Designing a minibinder against a bacterial PIN domain protein

The target is a PIN domain-containing protein from bacteria.

Target sequence: MKAVAIVDTSIFCNVLDIPHMNSERTQVMQKLKDLLEESTNLLLPMAAVYETGNHIAQLSDGGNRRQFAEVFIEQVKKAIKGEAPWQVMQLPDMEEVGEWLSNFPDSAMRGAGMGDLSIIKEWEKTIRITPNHRIFIWSLDGDLQGYDHIP

Starting binder: SVRLTDDEGFVLMVQAIREVREAAARRAGGVSEEALNGPLSPEDQENVILEYFSLVAQAKRRRREEEERRQ

Predicted complex (target, then binder):
């Protein structure tokens, strides 16, 4: 059975070794190795891209900001070109964004931000496109646990 | 020092997506439903990310100026 993992910001920051966002790196890198050995397709959603960029921009040391921004941009560009172990998901069209925004009041009531909502919506969409695959969100965030579709 | 929330990042990313799609439609000679709602090319996906960080820099500068006026 083929599997798809939607990788969130917490995972991506650990992989990139972002200062102060890398405390679980050993565990994350081991699971990454295991998922690649199982031929799991790794997808990088919009929220992982802009949220990781925001964390890098908030680093206190200017040298670190430049250094990690360069690493981040190179990795994202490679992922767009299919030259990385993960693939950047297609960015949403404006109709999809409108749907996400219409659902945000209910999501905010439960304590979920726009990033979490967008990742869950991408998970739902991926299930519709590839219903015969296992589709899960890979995250260290408690609010993103339990999103695991087993056909 | 000036921090943007992740929800503010979402809004700026949506704005970057809209701006890149509108620029693509202008290059095609007008408003096109495919340019506004179709898949983005790899180059346009990169352009969205670059535009996003430009918008972030502008937003941080505006907030810093506002904070300085309050002090």
């Amino acid at each position: 059975m083929k599997a798809v993992a939607i990788v969130d910001t917490s995972i991506f920051c650990n992989v990139l070794d972002i200062p102060h966002m890398n405390s679980e790196r050993t565990q994350v890198m081991q699971k990454l190795k295991d998922l690649l050995e199982e031929s799991t397709n790794l997808l990088l959603p919009m929220a992982a891209v802009y949220e990781t960029g925001n964390h890098i921009a908030q680093l206190s040391d200017g040298g670190n900001r430049r250094q990690f921004a360069e690493v981040f941009i190179e990795q994202v560009k490679k992922a767009i070109k299919g030259e990385a172990p993960w693939q950047v998901m297609q960015l949403p069209d404006m109709e999809e964004v409108g749907e996400w925004l219409s659902n945000f009041p209910d999501s905010a009531m439960r304590g979920a931000g726009m990033g979490d909502l967008s990742i869950i919506k991408e998970w739902e969409k991926t299930i519709r496109i590839t219903p015969n695959h296992r589709i899960f969100i890979w995250s260290l965030d408690g609010d993103l646990q339990g999103y695991d579709h087993i056909p | 020092s000036v921090r943007l929330t992740d929800d503010e990042g979402f809004v700026l990313m949506v704005q970057a997506i809209r701006e890149v799609r509108e620029a693509a439609a202008r290059r095609a000679g007008g408003v096109s439903e495919e340019a506004l709602n179709g898949p983005l090319s790899p180059e346009d996906q990169e352009n969205v990310i670059l535009e996003y960080f430009s918008l972030v820099a502008q937003a941080k500068r505006r907030r810093r100026e506002e904070e300085e006026r309050r002090q």

None of these binders has been made or tested, and all structures and binding outcomes are computed predictions.

The first variant, M13G+R18F+Y52A, is predicted to bind far more weakly than the starting design, our incumbent. In that design, M13 rests against target M46 and Y50, R18 against target M94, and Y52 lies on target Y50 while hydrogen bonding to N54. The variant has no reliable bound structure. Glycine and alanine remove most of two side chains that meet target Y50, a plausible cause, though the three substitutions cannot be separated.

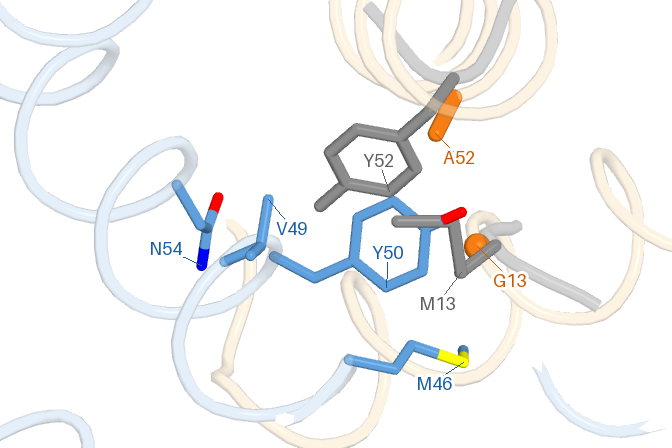
M13G and Y52A near target M46, V49, Y50 and N54, with old side chains in gray, new ones in orange and target residues in blue. These views use one predicted model apiece and draw its polar contacts as dashes; the description keeps to bonds found in a majority of the models.

For E46D, the predicted outcome against the incumbent is a large loss. The binder's E46, in its third helix, lies against target K77 and I80, and with aspartate the complex can no longer be modelled with confidence. The charge is unchanged, which suggests that the extra carbon of glutamate matters for reaching this patch.

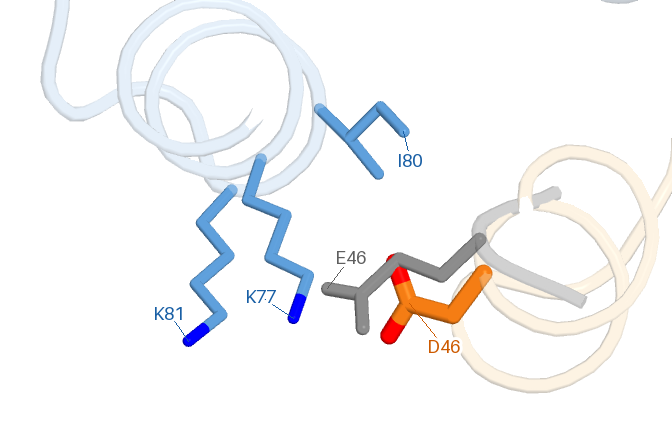
E46D, with the variant laid onto the earlier design's pose, near target K77, I80 and K81.

The computed affinity of F10W comes out behind the incumbent's. F10 projects from the first helix into a hydrophobic cluster of target M46, Y50, W100 and M114. Tryptophan keeps most of these partners but trades W100 for L101. The larger ring probably fits the space less well.

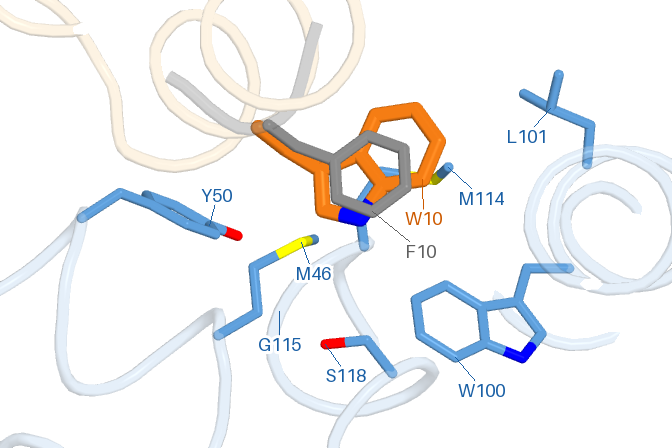
F10W among target M46, Y50, W100, L101 and M114.

E46R+Y52F is expected to bind more weakly than the incumbent. Arginine only grazes target K77 and I80, and it brings a positive charge near the lysine. Phenylalanine stays on target Y50 and adds G53, but lacks the hydroxyl that bonded to N54. Binder E33 also ends up near the similarly charged target E95. Either substitution could be responsible.

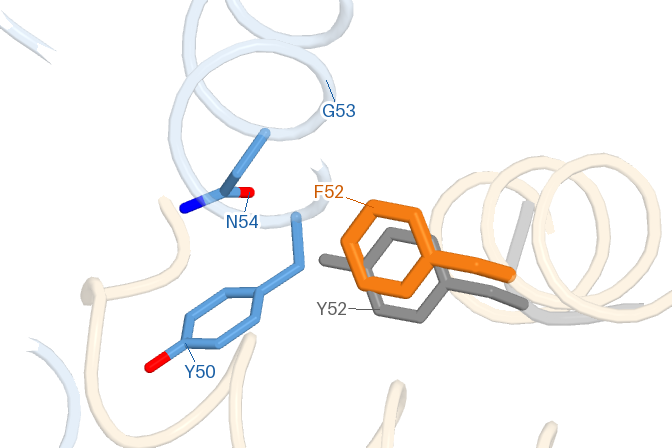
Y52F beside target Y50, G53 and N54.

The modelled outcome for R3N+D6E is a wash, so the incumbent stays. In the binder's opening loop, asparagine touches target Q58 just as arginine did. At position 6, glutamate loses aspartate's packing against target E51 while keeping a negative charge close to it. Binder I17 picks up target L91, with no evident net benefit.

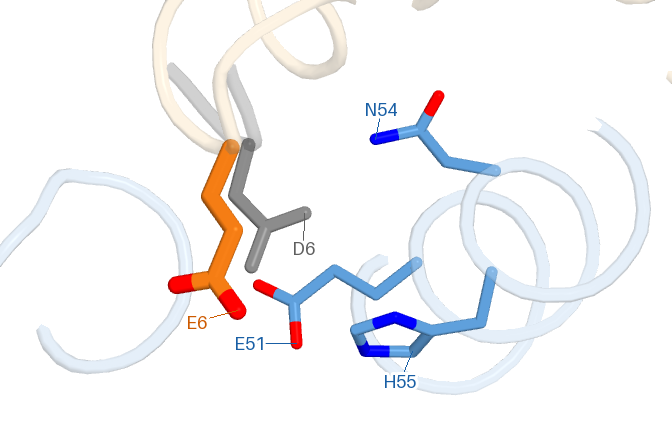
D6E near target E51, N54 and H55.

Set against the incumbent, the predicted affinity of D7T+R18K+K60L falls behind. D7 lies against target M114 and hydrogen bonds to its backbone, whereas threonine only brushes M114 and F104. Lysine at 18 lets go of target M94. Leucine at 60 meets target A57 and Q58 but cannot make lysine's hydrogen bond to the A57 backbone. Binder F10 and L50 gain some hydrophobic contacts, apparently too little to offset the losses.

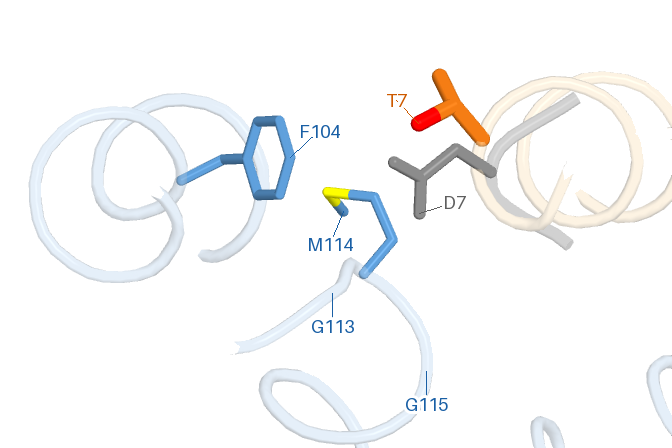
D7T near target F104, G113, M114 and G115.

R3N+I17L is predicted to bind more strongly than the incumbent, and it takes over that role. N3 again keeps the contact with target Q58. In the first helix, I17 touched only target P92, while leucine reaches L91, P92 and M94. Leucine branches farther from the backbone, which may let it spread across this hydrophobic stretch. That is an appealing explanation, but neither substitution is tried alone.

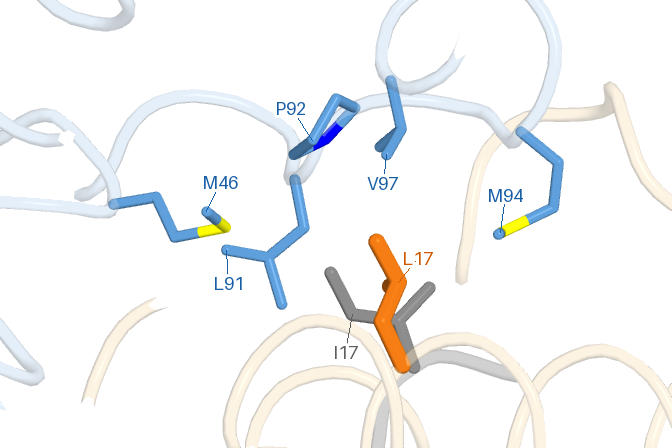
I17L near target M46, L91, P92, M94 and V97.

For G9W+R21H+N37Y, the computed result is a large loss, with no dependable bound structure. In the incumbent, G9 just brushes target Y50. R21 hydrogen bonds to the backbone of target L91 and P92, and N37, in the second helix, to that of M94 and E95. Tryptophan may crowd the interface, and the other two rings may be unable to reproduce those bonds.

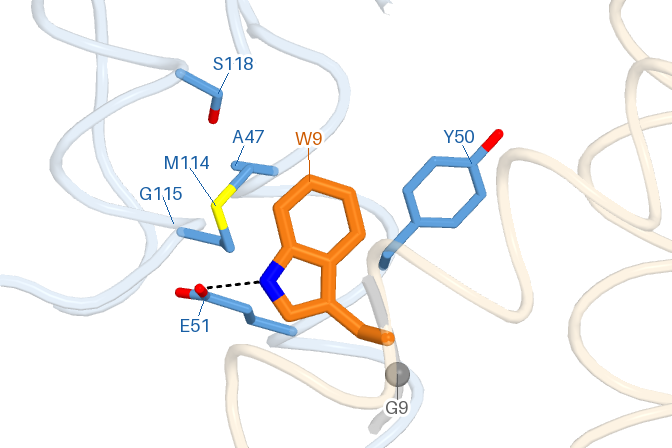
G9W near target A47, Y50, E51 and M114.

The modelled affinity of V14M+R21V comes out far behind the incumbent's. Methionine keeps valine's contact with target V97 and adds M46. Valine at 21 still touches target M94 but gives up D93 and the hydrogen bonds to the L91 and P92 backbone. Binder Q45 also loses its contact with target Q90 and its bond to L91. This suggests that arginine helps secure the target's loop, although V14M may share the blame.

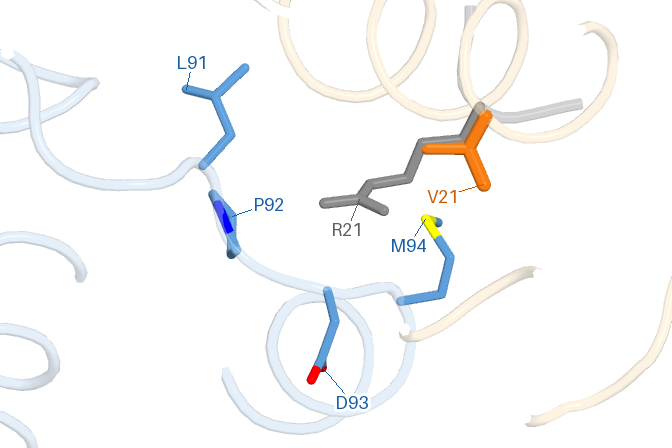
R21V beside target L91, P92, D93 and M94.

G9A is predicted to bind more strongly than the incumbent and is carried forward. Where glycine scarcely reached target Y50, alanine's methyl group settles against target N54. Binder F10 also gains target L101, and binder I49 gains target V76. Alanine probably fills a small gap, and it may also steady the first helix, since it favors helical structure more than glycine does.

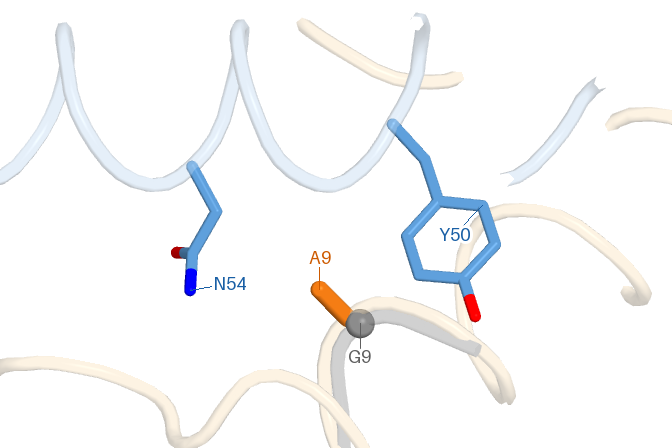
G9A beside target Y50 and N54.

The expected outcome for N37L+E46D+K60E is a large loss against the incumbent. Leucine at 37 touches target D93 and E95 but drops asparagine's hydrogen bonds to the M94 and E95 backbone. Aspartate at 46 hardly reaches target K77 or I80. Glutamate at 60 swaps a hydrogen bond to the backbone of target A57 for one to Q58. Binder L36 and G38 form new backbone bonds to the target, while R21 loses its bond to target L91. E46D is a suspect, given its earlier result alone.

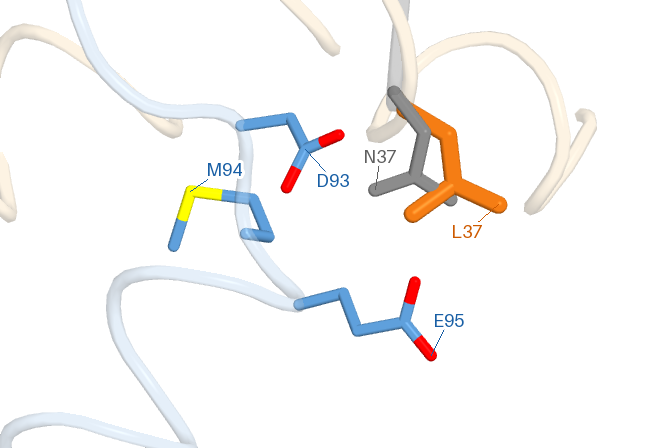
N37L near target D93, M94 and E95.

The computed affinity of Y52W comes out about even, and the incumbent remains. Y52 lies on target Y50 and hydrogen bonds to its backbone. Tryptophan gives up that bond but covers Y50, G53 and N54. Meanwhile, binder M13 loses target L91 and binder F53 loses target G53. The broader ring seems to give back about as much as it costs.

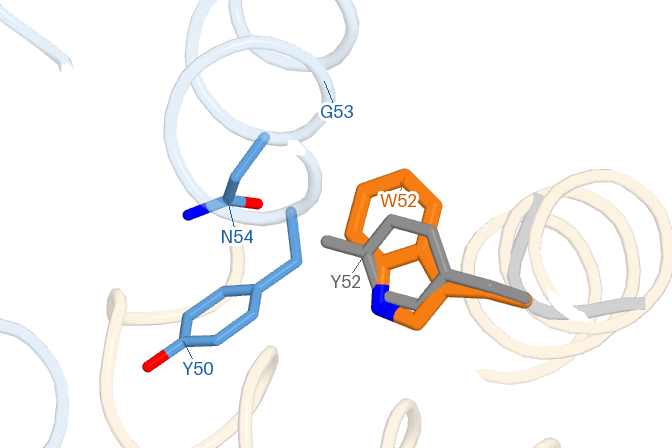
Y52W against target Y50, G53 and N54.

G38A+E46L+F53M is expected to bind more strongly than the incumbent, and all three substitutions are kept. Loop position 38 has no lasting target contact before or after. Leucine at 46 meets both target K77 and I80, where glutamate in the incumbent met only K77. Methionine at 53 keeps target G53 and F72 but releases I73, which binder L50 now touches. Binder N37 loses its bond to target E95, and I49 loses target V76. Leucine may suit I80 and the hydrocarbon stem of K77, but the credit belongs to the set.

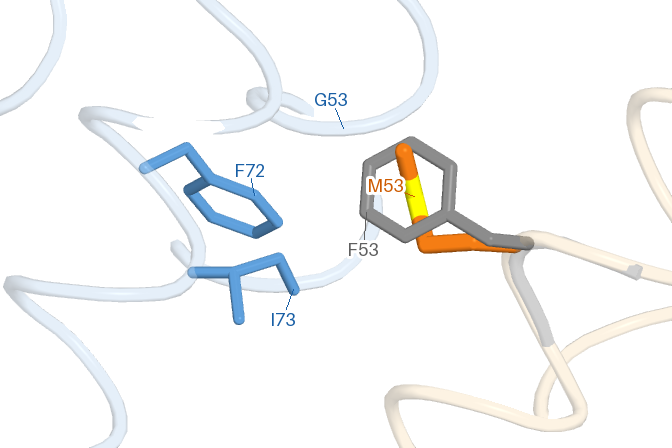
F53M near target G53, F72 and I73.

For R18N, the predicted outcome is a wash, and the incumbent keeps its arginine. Both side chains rest against target M94 from the first helix. This contact seems to need neither arginine's length nor its charge.

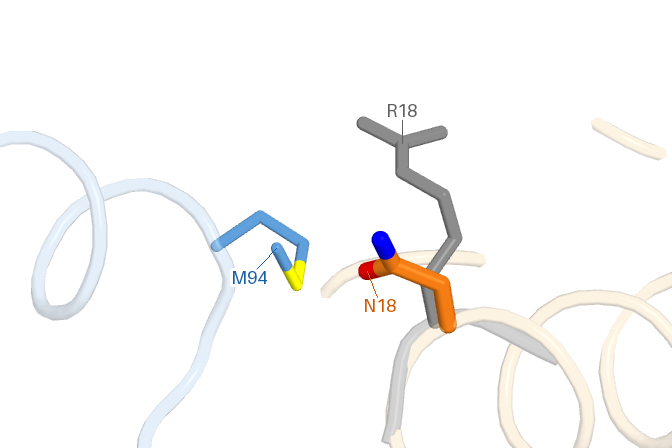
R18N beside target M94.

The modelled affinity of D6R+Q45I+L46W trails the incumbent's. Arginine at 6 replaces a like-charge pairing with salt bridges to target E51 and D116, but forfeits aspartate's hydrogen bonds to N54 and H55. Isoleucine at 45 touches target I80 and L91, losing glutamine's contact with Q90 and its bond to the L91 backbone. Tryptophan at 46 adds target I73, while binder L50 loses that partner and F10 and M53 each lose contact too. The new salt bridges apparently do not make up for these changes.

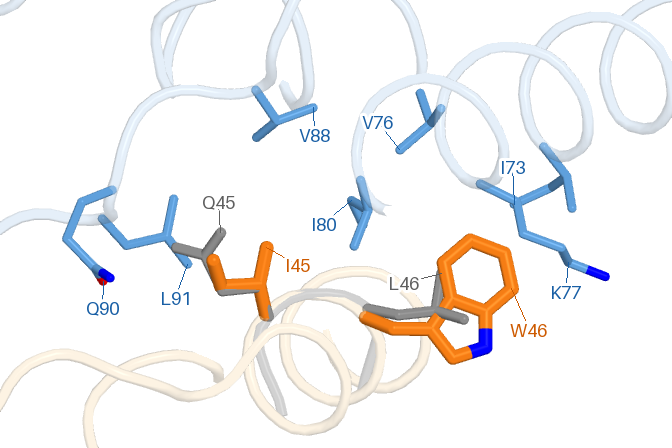
Q45I and L46W near target I73, K77, I80, Q90 and L91.

A9F+M13F is expected to bind far more weakly than the incumbent. Their own contacts do not explain this: position 9 still meets target N54, and position 13 still meets target M46, Y50 and L91. Nearby, however, binder L4 loses its backbone hydrogen bond to target N54, and D6 moves off target E51. The added bulk may push the start of the first helix away.

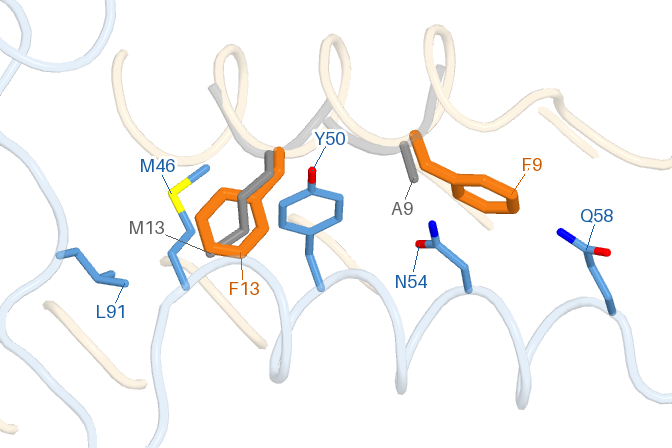
A9F and M13F near target M46, Y50, N54, Q58 and L91.

The computed outcome for M53R is a wash, leaving the incumbent in place. Methionine lies against target G53 and F72, while arginine contacts I73 instead. Binder L50 loses target I73, and D7 no longer packs against target M114. The contacts do not show why this costs so little, though arginine's long stem may serve as a partial stand-in for methionine.

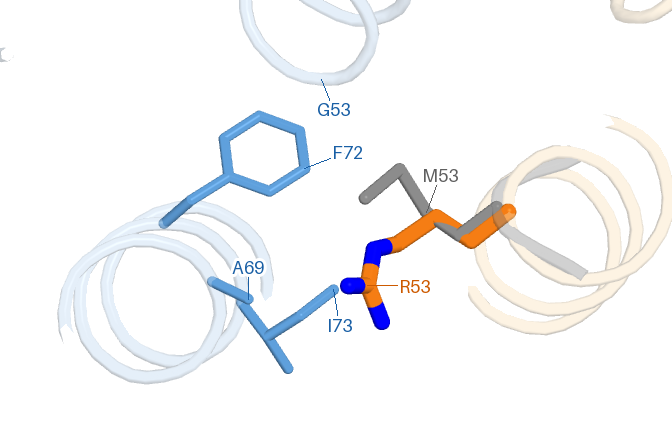
M53R near target G53, A69, F72 and I73.

The predicted affinity of N3I+D6Y comes out behind the incumbent's. Isoleucine touches target Q58 as asparagine did. Tyrosine removes the negative charge near target E51, lies against E51 and H55, and keeps a hydrogen bond to H55, but loses the one to N54. Binder K60 also comes close to the positive target R65. The lost bond may matter, though N3I could contribute.

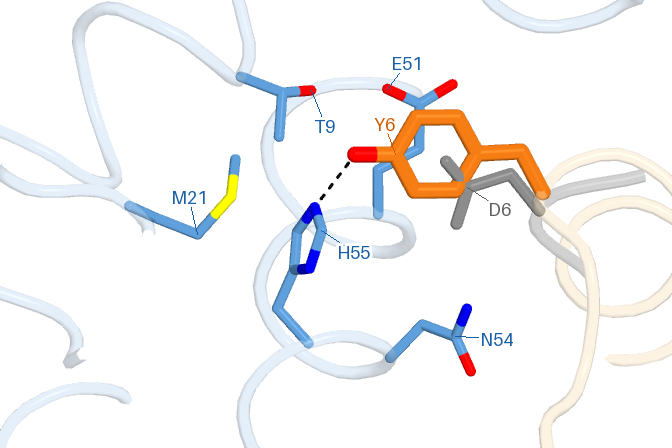
D6Y near target E51, N54 and H55.

The best design overall is the one produced by G38A+E46L+F53M, which also carries R3N, G9A and I17L. It has a confidently modelled interface and is predicted to bind far more strongly than the starting design.

Final binder: SVNLTDDEAFVLMVQALREVREAAARRAGGVSEEALNAPLSPEDQLNVILEYMSLVAQAKRRRREEEERRQ

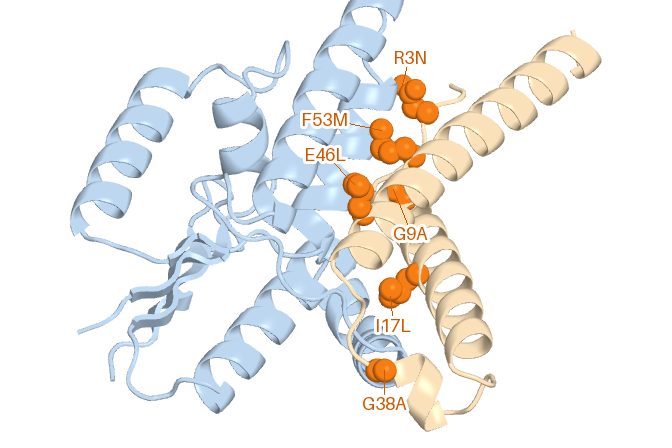
The final complex, with the target in pale blue, the binder in pale orange and side chains that differ from the start as orange spheres.

The predictions favor a binder that covers the target's hydrophobic surface with side chains of well-matched size. In the first helix, that means phenylalanine rather than tryptophan at 10, facing target M46, Y50, W100, L101 and M114, and a small alanine at 9 against target N54. The best design adds M13 beside target Y50 and L17 across target L91, P92 and M94. In the third helix, the predictions favor leucine at 46 against target K77 and I80, and accept tyrosine or tryptophan at 52 on target Y50. Positions 18 and 53 are more forgiving, tolerating asparagine and arginine respectively.

The predictions also favor keeping the polar side chains that bond to the target's backbone: D7 to target M114, R21 and Q45 to the target loop around L91, N37 to target M94 and K60 to target A57. D6, which bonds to target N54 and H55, appears worth keeping despite its charge near E51. This evidence is less direct, because those residues were only changed in combinations. The things to avoid are aspartate at 46 and, more tentatively, large rings at 9 and 13, stripping the side chains that meet target Y50, and giving up backbone hydrogen bonds for extra hydrophobic contact.